Client: The target is arsenate reductase from Mortierellaceae: MAGSLTIYHNPSCSKSREAKNYLDQEATTKGFQLEVIEYLKDSPSPEQIKQILGFLVEGKGDGEDEQAVYGKFLRNNSGVSTTQEVLESLGEHCANMQRPIVVNWAANKAVVCRK

The starting minibinder is: SNSSEVLNIIYRAEDRVAKGDPRWIEDYREVVRRLKELSIEELDEILKELDDYDLDPLFRSLWREAERIKRNR

In silico complex, binder last:
């Protein structure tokens, strides 16, 4: 059974297009499915946002704290220091979410791909 | 900070454009007004954030406005 990944994508953003192009090729080569979500049009639910944040926190480096994770997840993390404030920020305007974000829902892993 | 406040308005406009909400027009006007009040350093912060949006007409327009304002300093 082939695995799957989800990319939260913004096609207007060069870095998001670069990551999607790479993953499209990898999906073909390695035989997994790539689900593409344009999050500005099909925004993740508050529950999905909380889950993705949790995956990012679980995957953080040993030298990183949760505040550093908020800075990776949000484009502007000014005044944001709690999970509830992350949810409030993205509930107002999902455009504050960093892009692209790649999620493996089966493995409970997420990464912000901005290289 | 002043650049953070302007970025929040930009992101609100981005979201509104994507959802077909015409209130992005007033957001755009407010951003342009505020850009005129920013320092060169604050304008550079805005320009850095907008640089990735090479295919978005709204962000290309804002990028050009920020550059013009900076040059007229």
């Amino acid at each position: 059974m082939a695995g799957s990944l989800t990319i939260y994508h913004n096609p207007s953003c060069s870095k998001s297009r670069e990551a999607k192009n790479y993953l499209d090729q990898e999906a073909t080569t390695k035989g997994f499915q790539l689900e593409v979500i344009e999050y500005l049009k099909d925004s993740p639910s508050p529950e999905q946002i909380k889950q993705i944040l949790g995956f990012l926190v679980e995957g953080k480096g040993d030298g990183e704290d949760e505040q550093a994770v908020y800075g990776k997840f949000l484009r502007n993390n000014s005044g944001v220091s709690t999970t509830q404030e992350v949810l409030e920020s993205l509930g107002e305007h999902c455009a504050n979410m960093q892009r692209p974000i790649v999620v493996n829902w089966a493995a409970n892993k997420a990464v912000v791909c901005r290289k | 900070s002043n650049s953070s406040e302007v970025l929040n308005i930009i992101y609100r406009a981005e979201d509104r454009v994507a959802k077909g909400d015409p209130r992005w027009i007033e957001d755009y006007r407010e951003v342009v007004r505020r850009l005129k009040e920013l320092s060169i350093e604050e304008l550079d912060e805005i320009l850095k954030e907008l640089d990735d949006y090479d295919l978005d007409p709204l962000f290309r327009s804002l990028w050009r406005e920020a550059e013009r304002i900076k040059r007229n300093r």

Consultant: Every structure and effect on binding discussed here is predicted by computer, not measured.

Client: What do E14->Y in the binder's first helix and E49->K in its third do?

Consultant: Computed binding goes down sharply. E14 forms a salt bridge with target R75 and a hydrogen bond with target N10; tyrosine keeps only the packing against target L40 and A95. K49 gains hydrogen bonding to R75 but brings like charges together. Either edit could be responsible.

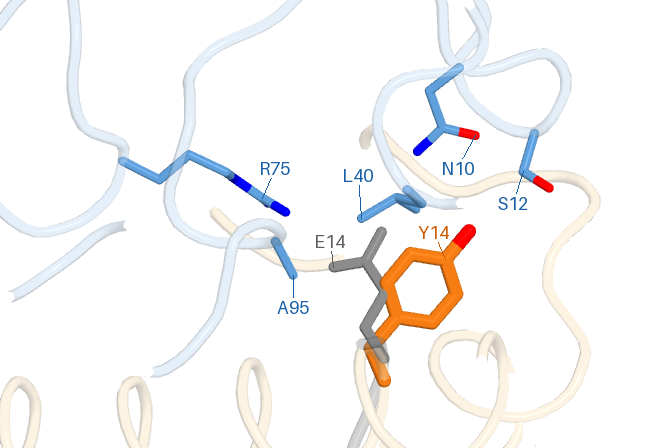
E14->Y with target N10, S12, L40, R75 and A95, showing the old side chain in gray, the new in orange and target residues in blue. Throughout, dashed lines are the polar contacts of just the one model drawn; some don't hold up in repeat predictions, and the text doesn't count them.

Client: And A18->M, in the first helix?

Consultant: The predicted effect is strongly negative. Alanine rests against target L40, and methionine also reaches target K41. However, binder E14 loses its polar contacts, and binder K19 its hydrogen bond to the L40 backbone. The extra bulk probably displaces the helix.

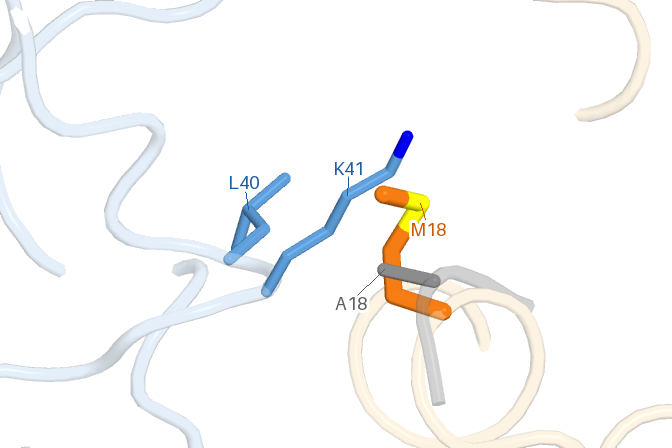
A18->M with target L40 and K41.

Client: How about V31->I, in the second helix?

Consultant: Predicted binding is improved, so this becomes the working design. Neither residue holds a contact with the target, though binder D52 now packs against target C13. Any benefit is presumably indirect, perhaps through internal packing.

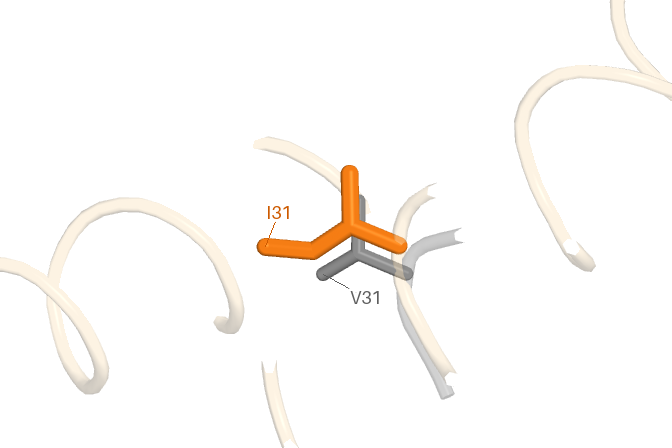
V31->I, with no target residue near enough to show.

Client: What about D52->N and L55->F, in the binder's loop?

Consultant: Together they are expected to reduce affinity greatly. D52 forms salt bridges with target K15, R99 and R114 and hydrogen bonds with target S14, whereas neutral asparagine only grazes them. Phenylalanine leans on target R17 as leucine does. The lost charge is the likelier cause, though it is not isolated.

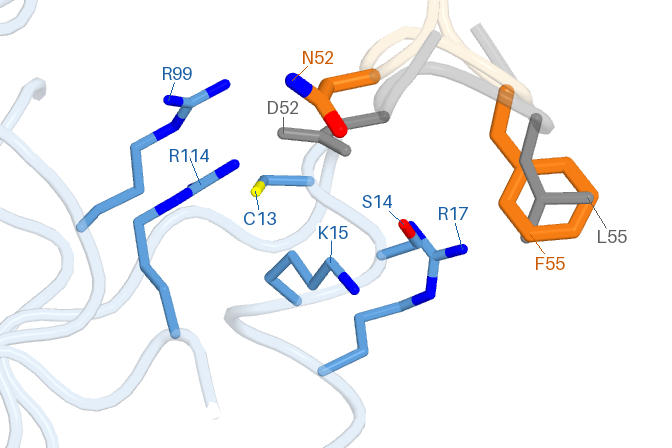
D52->N and L55->F with target C13, S14, K15, R17, R99 and R114.

Client: Suppose the first helix takes E14->I and K19->M?

Consultant: That is predicted to be very harmful, and no reliable bound arrangement emerges. These hydrophobic side chains cannot reproduce the polar links from E14 to target R75 and N10, or from K19 to target L40, which may explain it.

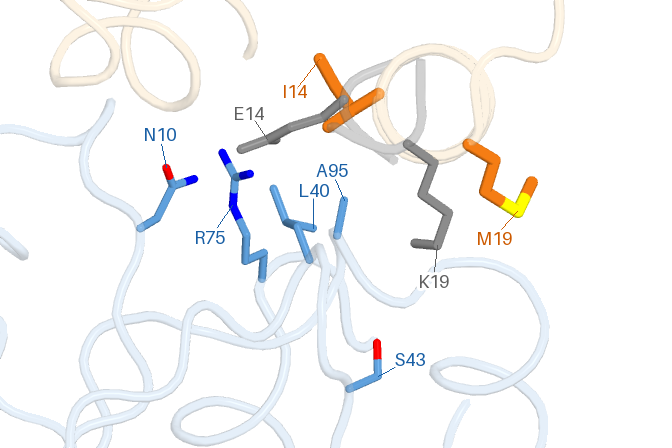
E14->I and K19->M with target N10, L40, S43, R75 and A95.

Client: And L55->S in the loop, with F59->M in the fourth helix?

Consultant: Computed binding goes up, and both edits join the working design. Serine largely gives up leucine's packing against target R17, and position 59 has no lasting target contact either way. The contacts do not explain the gain.

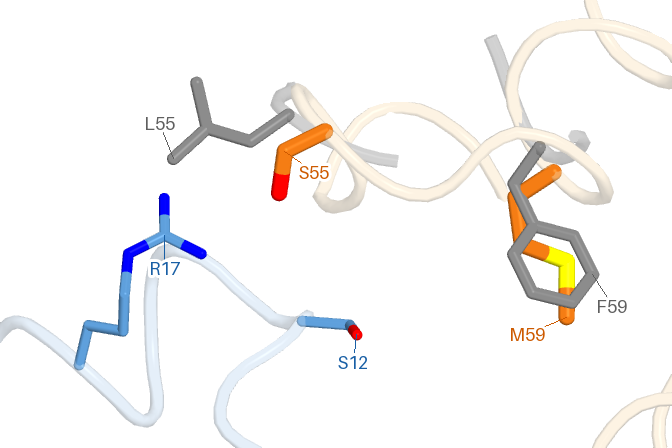
L55->S and F59->M with target S12 and R17.

Client: Does D56->Q, in the loop, matter?

Consultant: Predicted binding is essentially unchanged, and the edit is not kept. Glutamine lies against target S12 just as aspartate does, so this charge appears dispensable.

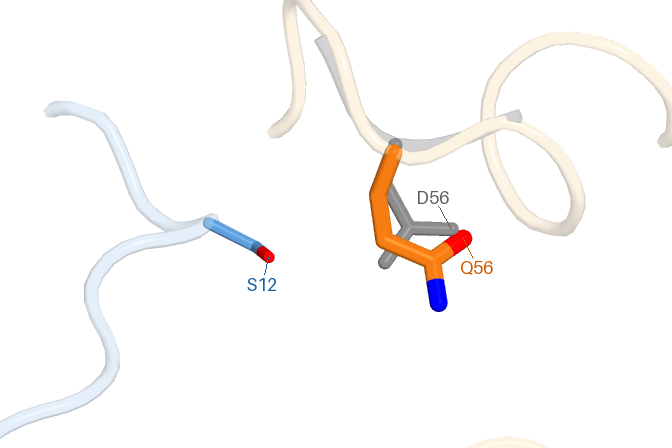
D56->Q with target S12.

Client: What happens with E14->H and K19->F?

Consultant: Predicted binding is greatly reduced, with no trustworthy placement on the target. Rings replace the acid that pairs with target R75 and the amine that bonds to target L40. As with isoleucine and methionine, losing those groups is a plausible cause.

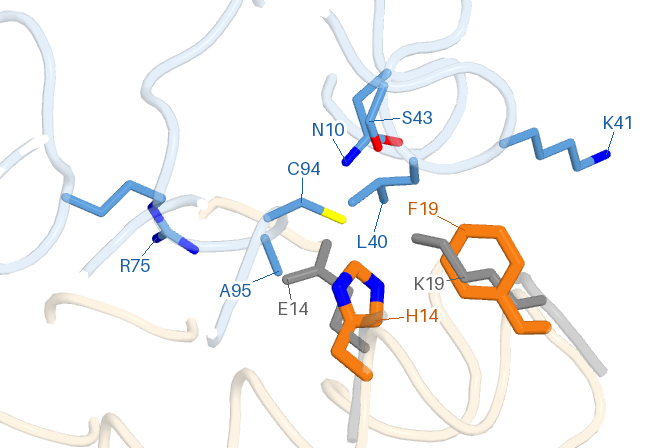
E14->H and K19->F with target N10, L40, K41, S43, R75, C94 and A95.

Client: And I40->V, in the binder's third helix?

Consultant: It is predicted to be harmless, but no better, so isoleucine stays. Neither side chain engages the target consistently, and one carbon fewer seems to matter little.

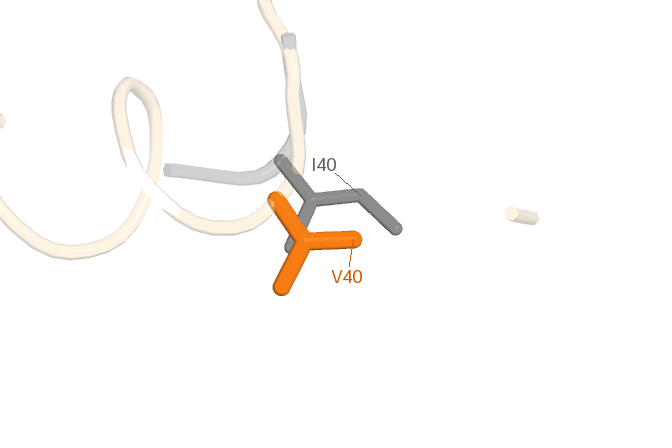
I40->V, with no target residue close enough to draw.

Client: What about R12->S, in the first helix?

Consultant: The predicted effect is neutral, and the working design keeps arginine. Serine loses most of the packing against target H93, while binder E14 lets go of target N10 and L40. That suggests these contacts are secondary to E14's salt bridge, which survives.

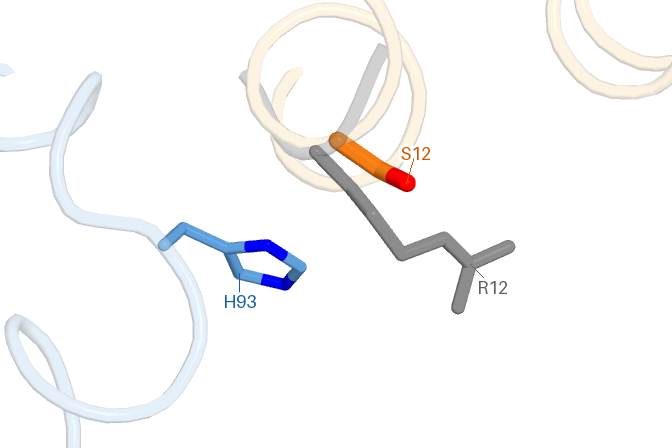
R12->S with target H93.

Client: How does A18->M fare alongside the loop edit D54->L?

Consultant: Computed binding drops steeply. Leucine forfeits the salt bridge from D54 to target R17. Methionine again reaches target K41, and binder K19 again loses its bond to target L40. Since A18->M alone is predicted to be very harmful, the cost of D54->L remains uncertain.

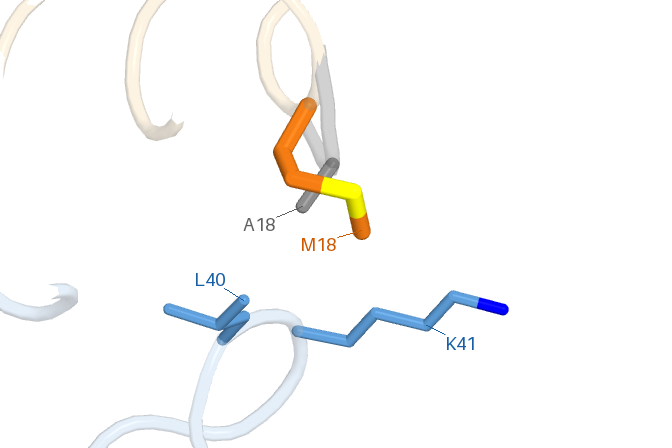
A18->M with target L40 and K41.

Client: And N8->I in the first helix, with D52->G?

Consultant: This variant is expected to reduce affinity substantially. Isoleucine cannot make N8's hydrogen bond to target N76. Glycine preserves the backbone pairing with target S14 but loses the salt bridges to target R99 and R114. Either loss could matter.

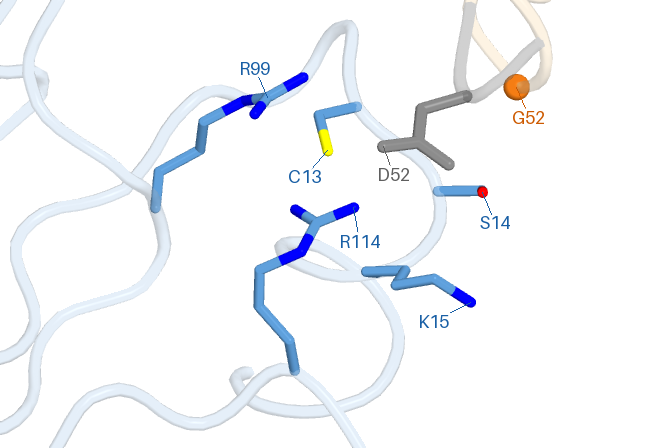
D52->G with target C13, S14, K15, R99 and R114.

Client: What does N8->D do by itself?

Consultant: Computed binding holds about level, and the edit is left out. Aspartate resembles asparagine in shape and still hydrogen bonds to target N76, so either seems to serve.

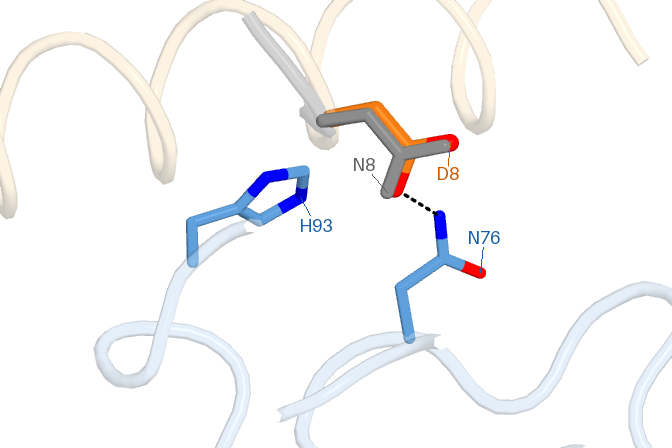
N8->D with target N76 and H93.

Client: How about R12->P with E49->Q?

Consultant: The predicted effect is negative. In the working design E49 forms a salt bridge with target R75, which glutamine trades for a hydrogen bond to that residue's backbone. Proline only brushes target H93, but so does the tolerated serine. The lost charge or proline's strain on the helix are likelier explanations.

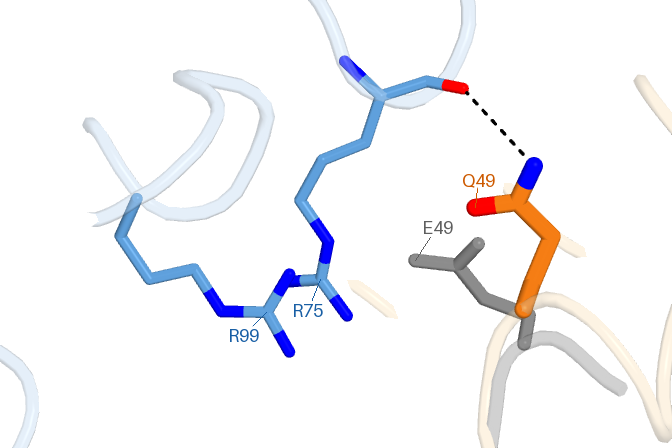
E49->Q with target R75 and R99.

Client: And K19->E with E49->L?

Consultant: Predicted binding is reduced by a wide margin. Glutamate cannot donate lysine's hydrogen bond to the backbone of target L40, and leucine cannot pair with the charge of target R75. Both links vanish, so their shares cannot be separated.

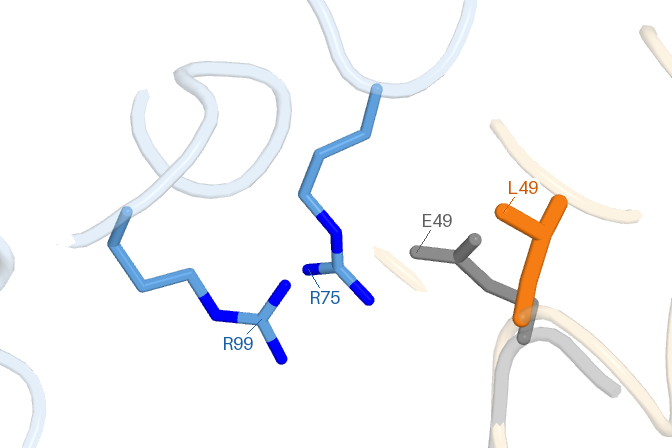
E49->L with target R75 and R99.

Client: What of Y11->W in the first helix, with D52->E?

Consultant: The pair is predicted to be harmful. Y11 nestles against target R75, A95 and N96, while tryptophan retains only R75. Glutamate keeps the salt bridges to target R99 and R114 but leaves target C13. Both residues are larger, so poorer fit is a reasonable inference.

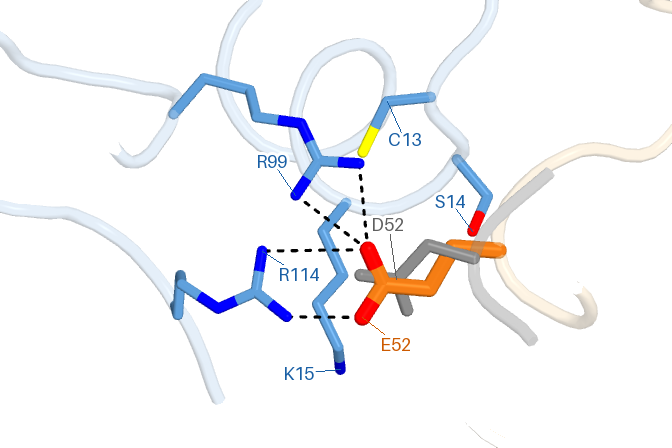
D52->E with target C13, S14, K15, R99 and R114.

Client: And L7->K in the first helix, with W24->Y in the second?

Consultant: They are expected to enhance affinity, and both are kept. Leucine hardly reaches target N76, whereas long, flexible lysine packs against it. Binder Y11 also gains contact with N76, and binder Y53 with target C13, though binder R12 and E14 shed some contacts. Position 24 has no persistent target contact, and neither edit can be credited alone.

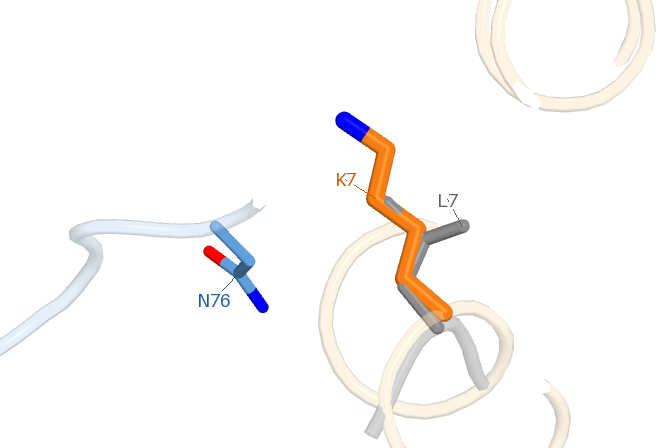
L7->K with target N76.

Client: Which design is best overall?

Consultant: That last variant, carrying L7->K, W24->Y, V31->I, L55->S and F59->M. Its predicted binding is far better than the starting design's, and its interface is modelled with confidence.

Its sequence is: SNSSEVKNIIYRAEDRVAKGDPRYIEDYREIVRRLKELSIEELDEILKELDDYDSDPLMRSLWREAERIKRNR

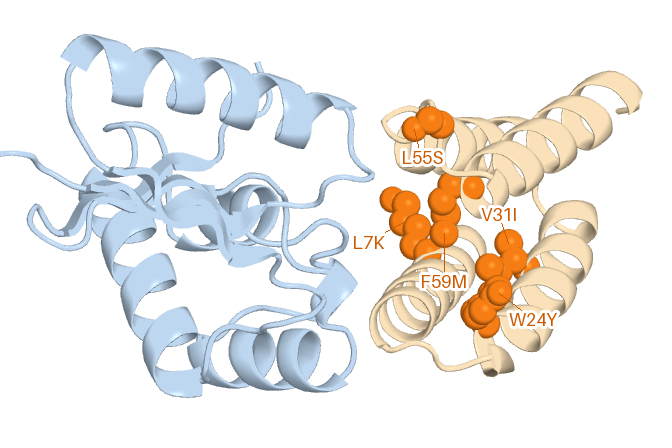
The final complex, with the target pale blue, the binder pale orange and side chains that differ from the start as orange spheres.

Client: So what does this target want from a binder?

Consultant: The predictions favor acidic side chains facing its basic ones: binder D52 at target R99 and R114, binder E14 and E49 at target R75, and, less certainly, binder D54 at target R17.

Along the first helix, they favor tyrosine at 11 against target R75, A95 and N96, a small residue at 18 beside target L40, and lysine at 19 bonding to the L40 backbone. Asparagine or aspartate at 8, and possibly lysine at 7, suit target N76. Binder D15 bonds to the backbone of target C94 and A95, and binder Y53 to target R99, although neither is varied here.

Avoid bulk at 18, and probably also neutralizing those acids, replacing K19, enlarging 11 or 52, or putting proline in the helix; much of that evidence comes from paired edits. The predicted gains come with changes at the edge of the interface or away from it, leaving its charged core in place.